Side-chain changes in a minibinder against a pentapeptide repeat protein

The target, a pentapeptide repeat-containing protein from Eubacteriales, possibly a single domain of it: MIKKIKIQKPKMPINFKECNDAITEILDNEKLEEVIVKDDKIEGIENLCVTLNSCIFSNVIFEYCDFIKIDMTDVIFENCDLSNINFSYSSLYRVEFINCKLTGCNFNDSTLKSVTFKNYLNLIIVFHFLSLGKLQS

The starting binder, 69 residues long: DNEELIQNFFQLYVDAIDLTRKKSKTKPPEERKRLESLVKEMKVLFLKFIKTGDEEDFIKAEEIFEEIQ

This is the structural model for those sequences.
């Protein structure tokens, strides 16, 4: 008999501030909190350890971004293009990817807890890039 | 629903990776290799389950997870 695990959904505040310049906010603060980003292009974020907390990204294109060691809690990506983004060494807790393009994404050495993919082809892509890492002395 | 079970199997697999990483910090190389082999077996079962929907592959993966614990 299968023991089902309760997969938690992102926990969102009632109100979000619409963020019109996510790039500047991330560069200045290395984080986004309680914001929604809509119909935007985020490009050129690299060499930062970014934190996302209670964020919604809707119809956003990410280009030339490096999200190594990103920390995400309570995040929703819907209709986003995240192609070729490096999420290695990241921590994702209660994150949803809805109708996202995840081709070429790297999730190696990441920790994923209650992460949902609303397109199981995306789940297969992520699964292939999840690895235990090398357990060498 | 198969989609729900696929999400559950995925969470079981990532939990196994996390647990194995934690345990490997205090284990000798032979035990690390054994745990790694168990996780690889769970990966094979997951890929089979996605393709066929055979719940026995999920049950076998749950048994492997208990062995890792």
């Amino acid at each position: 008999m299968i023991k089902k695990i309760k997969i938690q959904k992102p926990k969102m505040p009632i109100n979000f501030k619409e963020c019109n310049d996510a790039i500047t906010e991330i560069l200045d603060n290395e984080k986004l909190e309680e914001v929604i980003v809509k119909d935007d292009k985020i490009e050129g974020i690299e060499n930062l350890c970014v934190t996302l907390n209670s964020c919604i990204f809707s119809n956003v294109i990410f280009e030339y971004c490096d999200f190594i060691k990103i920390d995400m809690t309570d995040v929703i990506f819907e209709n986003c293009d995240l192609s070729n983004i490096n999420f290695s060494y990241s921590s994702l807790y209660r994150v949803e990817f809805i109708n996202c393009k995840l081709t070429g994404c790297n999730f190696n050495d990441s920790t994923l807890k209650s992460v949902t993919f609303k397109n199981y082809l995306n789940l297969i892509i992520v699964f292939h890039f999840l690895s235990l890492g090398k357990l060498q002395s | 629903d198969n989609e729900e079970l696929i999400q559950n199997f995925f969470q079981l697999y990532v939990d196994a990776i996390d647990l194995t990483r934690k345990k490997s910090k205090t284990k000798p190389p032979e035990e690390r290799k054994r745990l790694e082999s168990l996780v690889k077996e769970m990966k094979v079962l997951f890929l089979k389950f996605i393709k066929t929907g055979d719940e026995e592959d999920f049950i076998k993966a749950e048994e492997i997870f208990e062995e890792i614990q």

The site includes the target's N-terminal loop (M1 to I7), a largely strand segment from T111 to K118, a hydrophobic helical face bearing L123, I124 and F127, and a loop around L132. Binder helix 1 runs across these regions, helix 2 faces the target helix, and helix 3 meets the target's N-terminus. All structures and outcomes here are predictions from computation, and none has been checked by experiment. Mutations are always in the binder, and each design is made from and compared with the parent sequence, meaning the best one so far.

1. The predicted effect of D15N on binding is neutral. In helix 1, D15 forms a salt bridge with target K113. The uncharged asparagine gives this up and only grazes target I5, while binder I6 loses contact with target L123. The charge pair seems dispensable, and the parent sequence is kept.

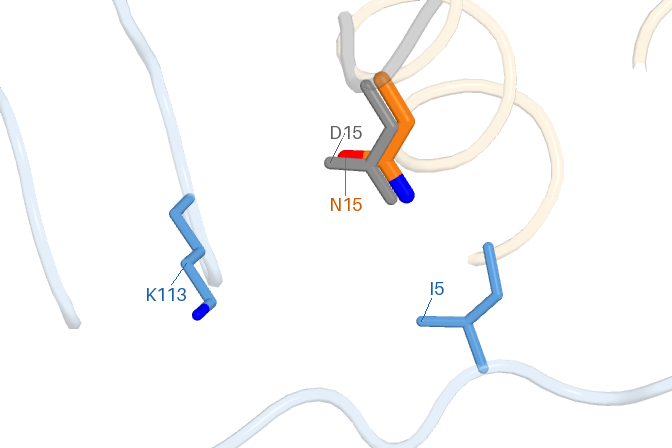
D15N near target I5 and K113, with the old side chain in gray, the new one in orange and target residues in blue. Here and below, any dashes link polar atoms that lie close in one sampled model; the discussion ignores those that don't recur across predictions.

2. The binder bearing F46M is expected to stick to the target about as well as the parent sequence. F46, in helix 2, rests against target L123 and F127, whereas methionine reaches only F127. Binder Y13 also gains a hydrogen bond to the backbone of target L130. A flexible hydrophobic chain apparently serves in place of the ring, but F46 stays.

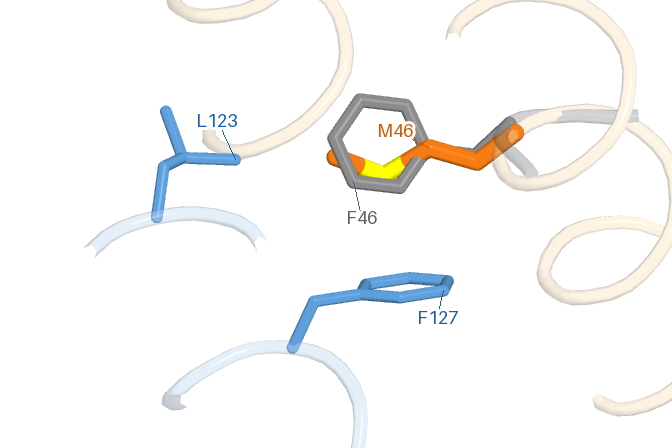
F46M with target L123 and F127.

3. Here N8S is examined, and modelled binding is essentially unaffected. N8, in helix 1, lies against target K4 and I5 and hydrogen-bonds to the I5 backbone. The smaller serine loses the packing but keeps the bond, and binder Q11 picks up target I7. The hydrogen bond may be the more useful part of this residue's job. The mutation is not retained.

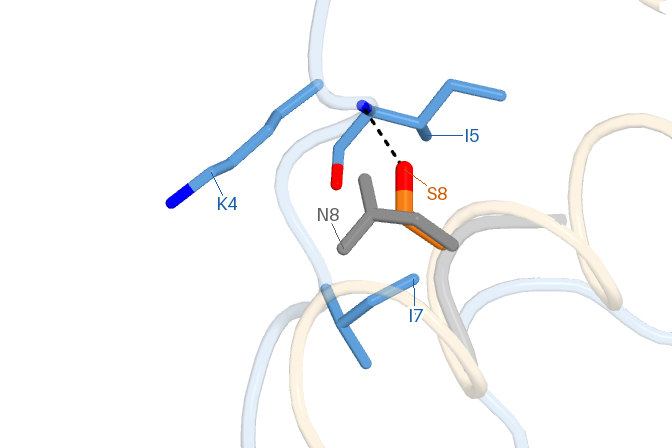
N8S beside target K4, I5 and I7.

4. L47V in the binder is likely on par with the parent sequence. Both leucine and the shorter valine touch target F127 from helix 2, so the extra carbon appears to contribute little. L47 remains.

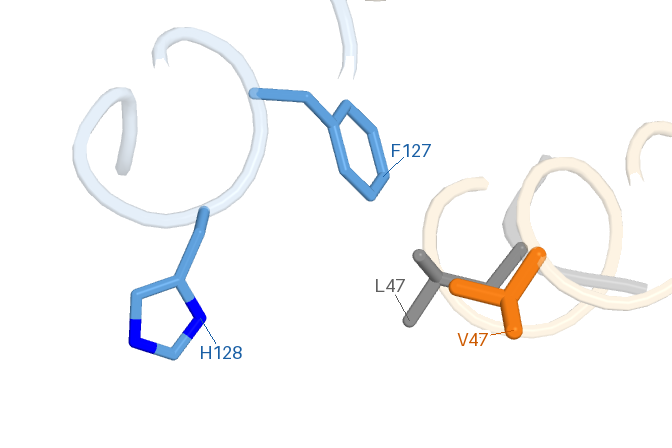
L47V with target F127 and H128.

5. With Q11N and K43W included, the binder is predicted to underperform the parent sequence. Q11, in helix 1, contacts target I5 and K113 and hydrogen-bonds to the backbones of target L112 and S114. K43, in helix 2, leans on target F127. The mutant cannot be placed reliably on the target, so its contacts are unknown. Asparagine may fall short of the strand, or tryptophan may crowd F127, but the two effects cannot be separated. Both are discarded.

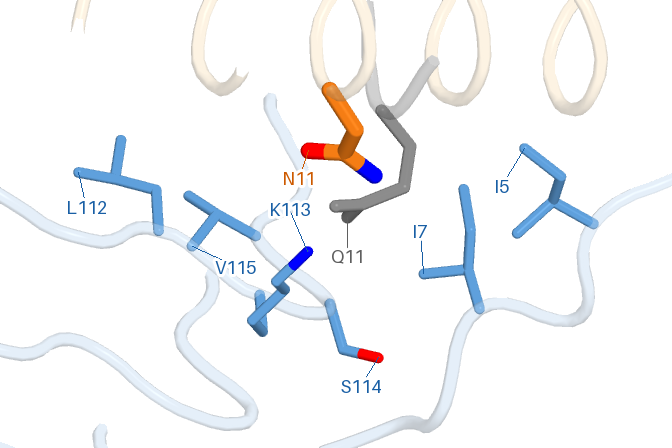
Q11N among target I5, I7, L112, K113, S114 and V115.

6. The computed effect of V14A with E62Q is positive. In helix 1, V14 sits against target L112, while alanine only brushes L112 and L130. In helix 3, E62 contacts target I2 and hydrogen-bonds to the backbone of target K3. Glutamine keeps both and adds a bond to the target M1 backbone, plausibly because an amide can donate as well as accept.

Elsewhere, binder Y13 bonds to the target L130 backbone, binder I17 meets target S131, and binder D18 bonds to target T111, while the salt bridge from binder E66 to target K3 disappears. The small alanine may let helix 1 settle closer, though neither mutation can be credited alone. Both enter the parent sequence.

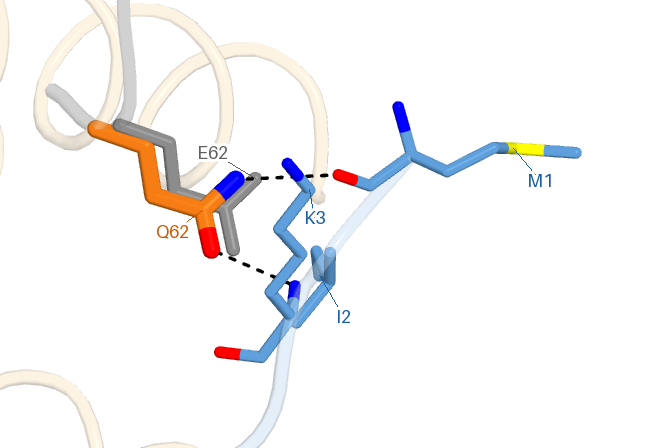
E62Q with target M1, I2 and K3.

7. The binder bearing L12F should, by prediction, hold the target about as well as the parent sequence. Leucine and phenylalanine each lie against target I5 from helix 1. The larger ring fits but finds no further partner, and L12 is kept.

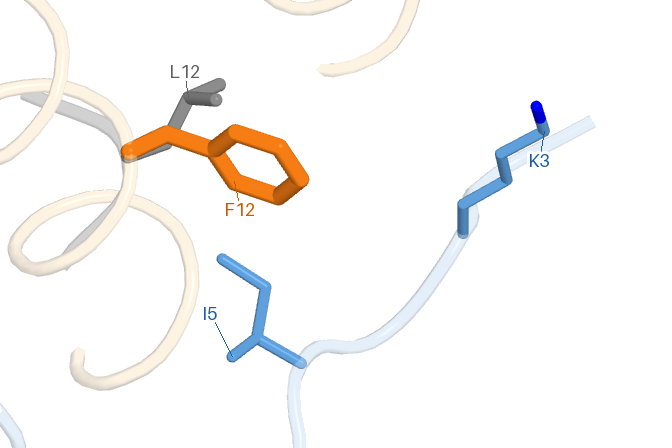
L12F near target K3 and I5.

8. Next comes L5Y, which leaves predicted binding about the same. L5, early in helix 1, touches target I2, and tyrosine extends that contact to target K4. Covering more of this terminal loop brings no evident benefit, so the parent sequence stands.

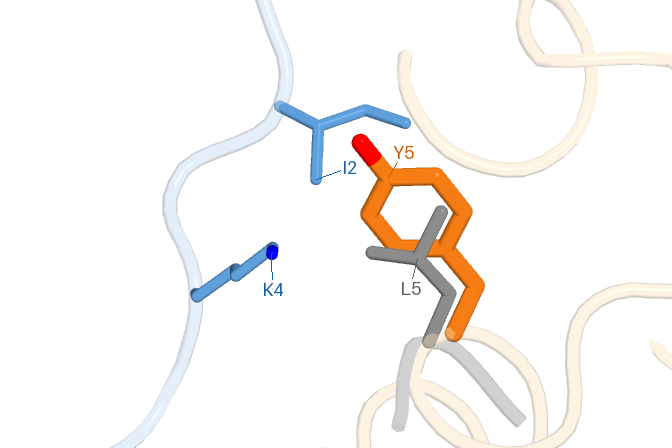
L5Y with target I2 and K4.

9. Q7N gives what is likely a far better binder than the parent sequence. Both amides, in helix 1, rest on target T116 and hydrogen-bond to the backbone of target F117, so the local contacts do not explain the gain. The differences lie elsewhere. Binder E3 now lies along target K118 and bonds to the backbone of target N119, and binder I50 reaches target F127. Meanwhile, binder F10 leaves target L123 and V126, and binder Y13 leaves target F127.

One interpretation is that making the same bond with a side chain one carbon shorter seats the helix more favorably. Q7N is carried forward.

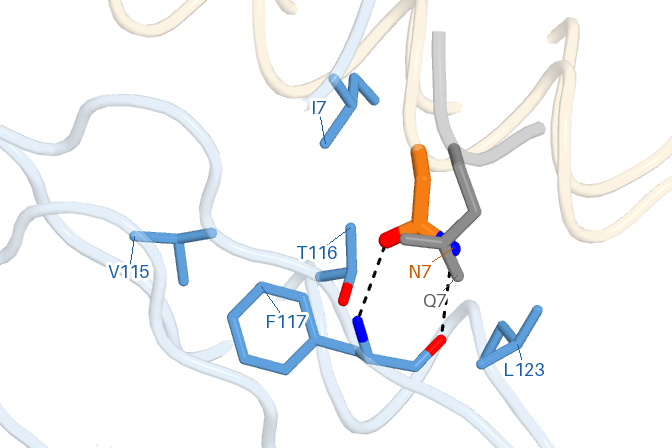
Q7N amid target I7, V115, T116, F117 and L123.

10. With L5A and Y13F included, the binder is expected to track the parent sequence closely. Both are in helix 1. L5, now touching target I2 and K4, gives way to an alanine with no lasting contact. Position 13 stays against target L132 with or without its hydroxyl. Together with L5Y, this suggests that size matters little at position 5. Neither mutation is kept.

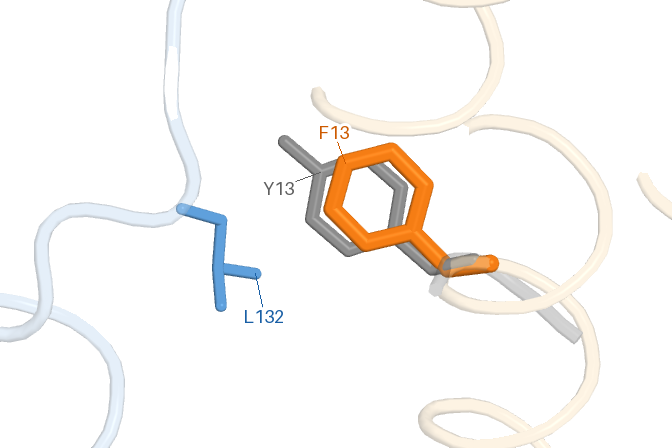
Y13F beside target L132.

11. The modelled effect of L47I is neutral. By now L47 only skims target H128, and isoleucine makes no persistent contact. This fits the earlier valine result and suggests that this helix 2 position is peripheral. The parent sequence is unchanged.

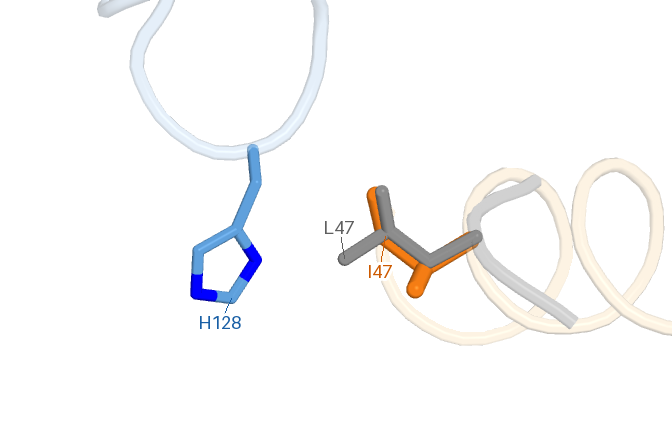
L47I near target H128.

12. The binder bearing N8Q and I50V is predicted to grip the target about as well as the parent sequence. Glutamine reproduces the contacts of N8 with target K4 and I5, including the bond to the I5 backbone, so every residue tried here preserves that bond. In helix 2, I50 spans target L123, I124 and F127, and the smaller valine keeps I124 and F127. The pair is tolerated but not adopted.

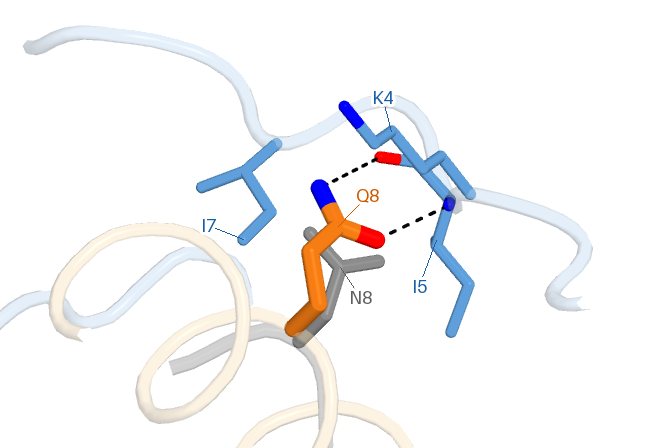
N8Q with target K4, I5 and I7.

13. Here E3L and Q11Y are examined together, and computed binding is greatly diminished. At the start of helix 1, leucine still touches target K118, but its nonpolar side chain cannot replace the bond from E3 to the target N119 backbone. Tyrosine lies against target I5, I7 and S114, losing the K113 contact and the backbone bonds that Q11 makes to target L112 and S114.

The wider interface shifts too. Binder F10, Y13 and I17 gain contacts with target V126, F127 and L130 respectively, while binder N8, I50 and K51 lose target K4, F127 and I124. New packing seems a poor exchange for backbone hydrogen bonds, although the blame cannot be divided between the mutations. Both are dropped.

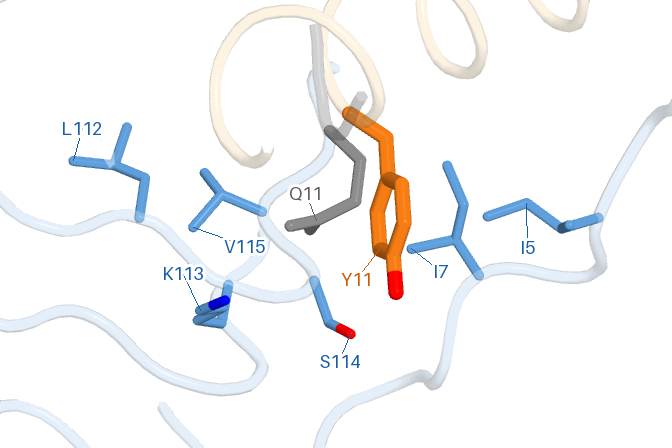
Q11Y among target I5, I7, L112, K113, S114 and V115.

14. I17Q with F58M is likely on par with the parent sequence. I17, in helix 1, contacts target L132, whereas polar glutamine only lightly touches target L132, G133 and L135. In helix 3, methionine takes over the contact of F58 with target I2. Binder L47 regains target F127, while binder L5 loses target I2 and binder Q62 loses its bond to target M1. These changes may offset one another, and the parent sequence stays.

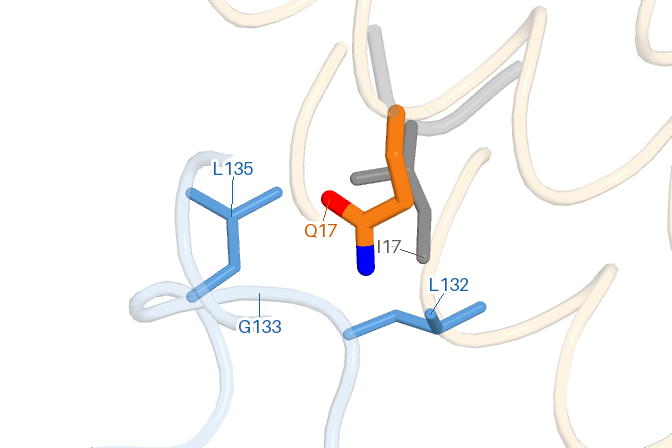
I17Q near target L132, G133 and L135.

15. With E3S included, the binder is predicted to fall far behind the parent sequence. Serine makes no stable contact, forfeiting both the packing on target K118 and the bond to the target N119 backbone. Binder F10 trades target F127 for F129, and binder I50 loses target I124 and F127. This single mutation suggests that the long polar glutamate holds the binder in position, with serine too short to do so. E3L could have contributed to the loss in design 13 by removing the same bond. E3 is kept.

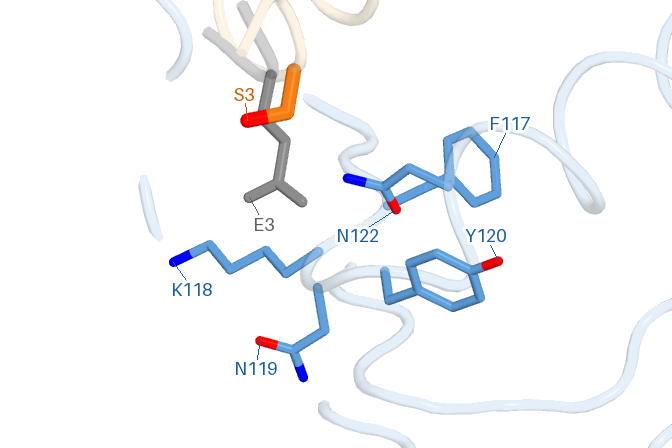
E3S near target F117, K118, N119, Y120 and N122.

16. The predicted effect of I17M on binding is positive. Methionine keeps the contact of isoleucine with target L132 and extends to target G133. Binder E3 gains target L123 and binder D18 settles against target T111, while binder L5 loses target I2. A long, flexible, nonpolar chain probably fits this loop better than branched isoleucine, and better than glutamine, which has similar reach but only grazed it. I17M is carried forward.

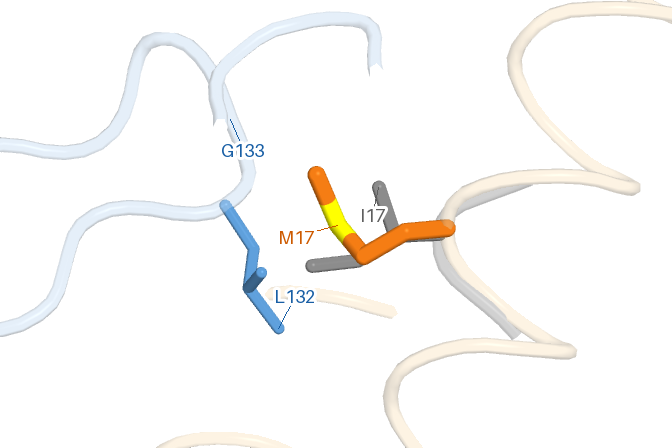
I17M with target L132 and G133.

The best design overall carries Q7N, V14A, I17M and E62Q. It is predicted to bind far better than the starting binder, with a confidently modelled interface.

Its sequence: DNEELINNFFQLYADAMDLTRKKSKTKPPEERKRLESLVKEMKVLFLKFIKTGDEEDFIKAQEIFEEIQ

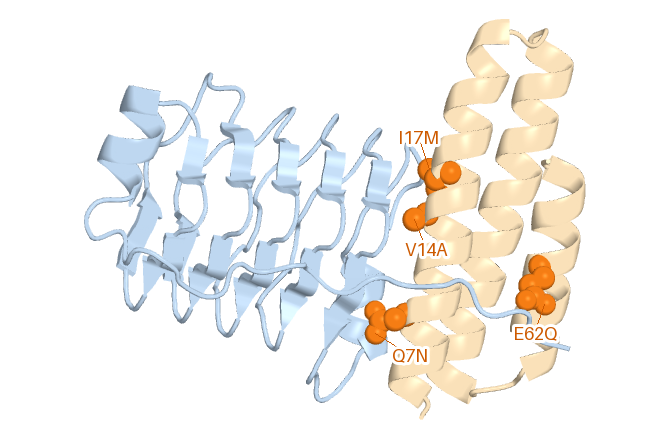
The whole final complex, with the target in pale blue, the binder in pale orange and side chains that differ from the start as orange spheres.

For this target, the predictions favor polar binder side chains that reach exposed target backbone: glutamate at position 3 for N119, asparagine at 7 for F117, and a hydrogen-bonding residue at 8 for I5. They also favor glutamine at 11 for target L112 and S114, and glutamine at 62 for target M1 and K3 alongside alanine at 14, though these positions were only changed in pairs.

Hydrophobic residues complete the modelled interface. Methionine is preferred at 17 against target L132 and G133. Binder F10, never varied, contacts target L112, F117, F127 and L132, and binder positions 46 and 50 cover the target helix around F127. Positions 5, 12, 15 and 47 tolerate the substitutions tried, and extra bulk at 5 or 12 brings no predicted gain. The changes to avoid are shortening E3 to serine and the pairs E3L with Q11Y and Q11N with K43W, each of which replaces a residue that hydrogen-bonds to the target backbone.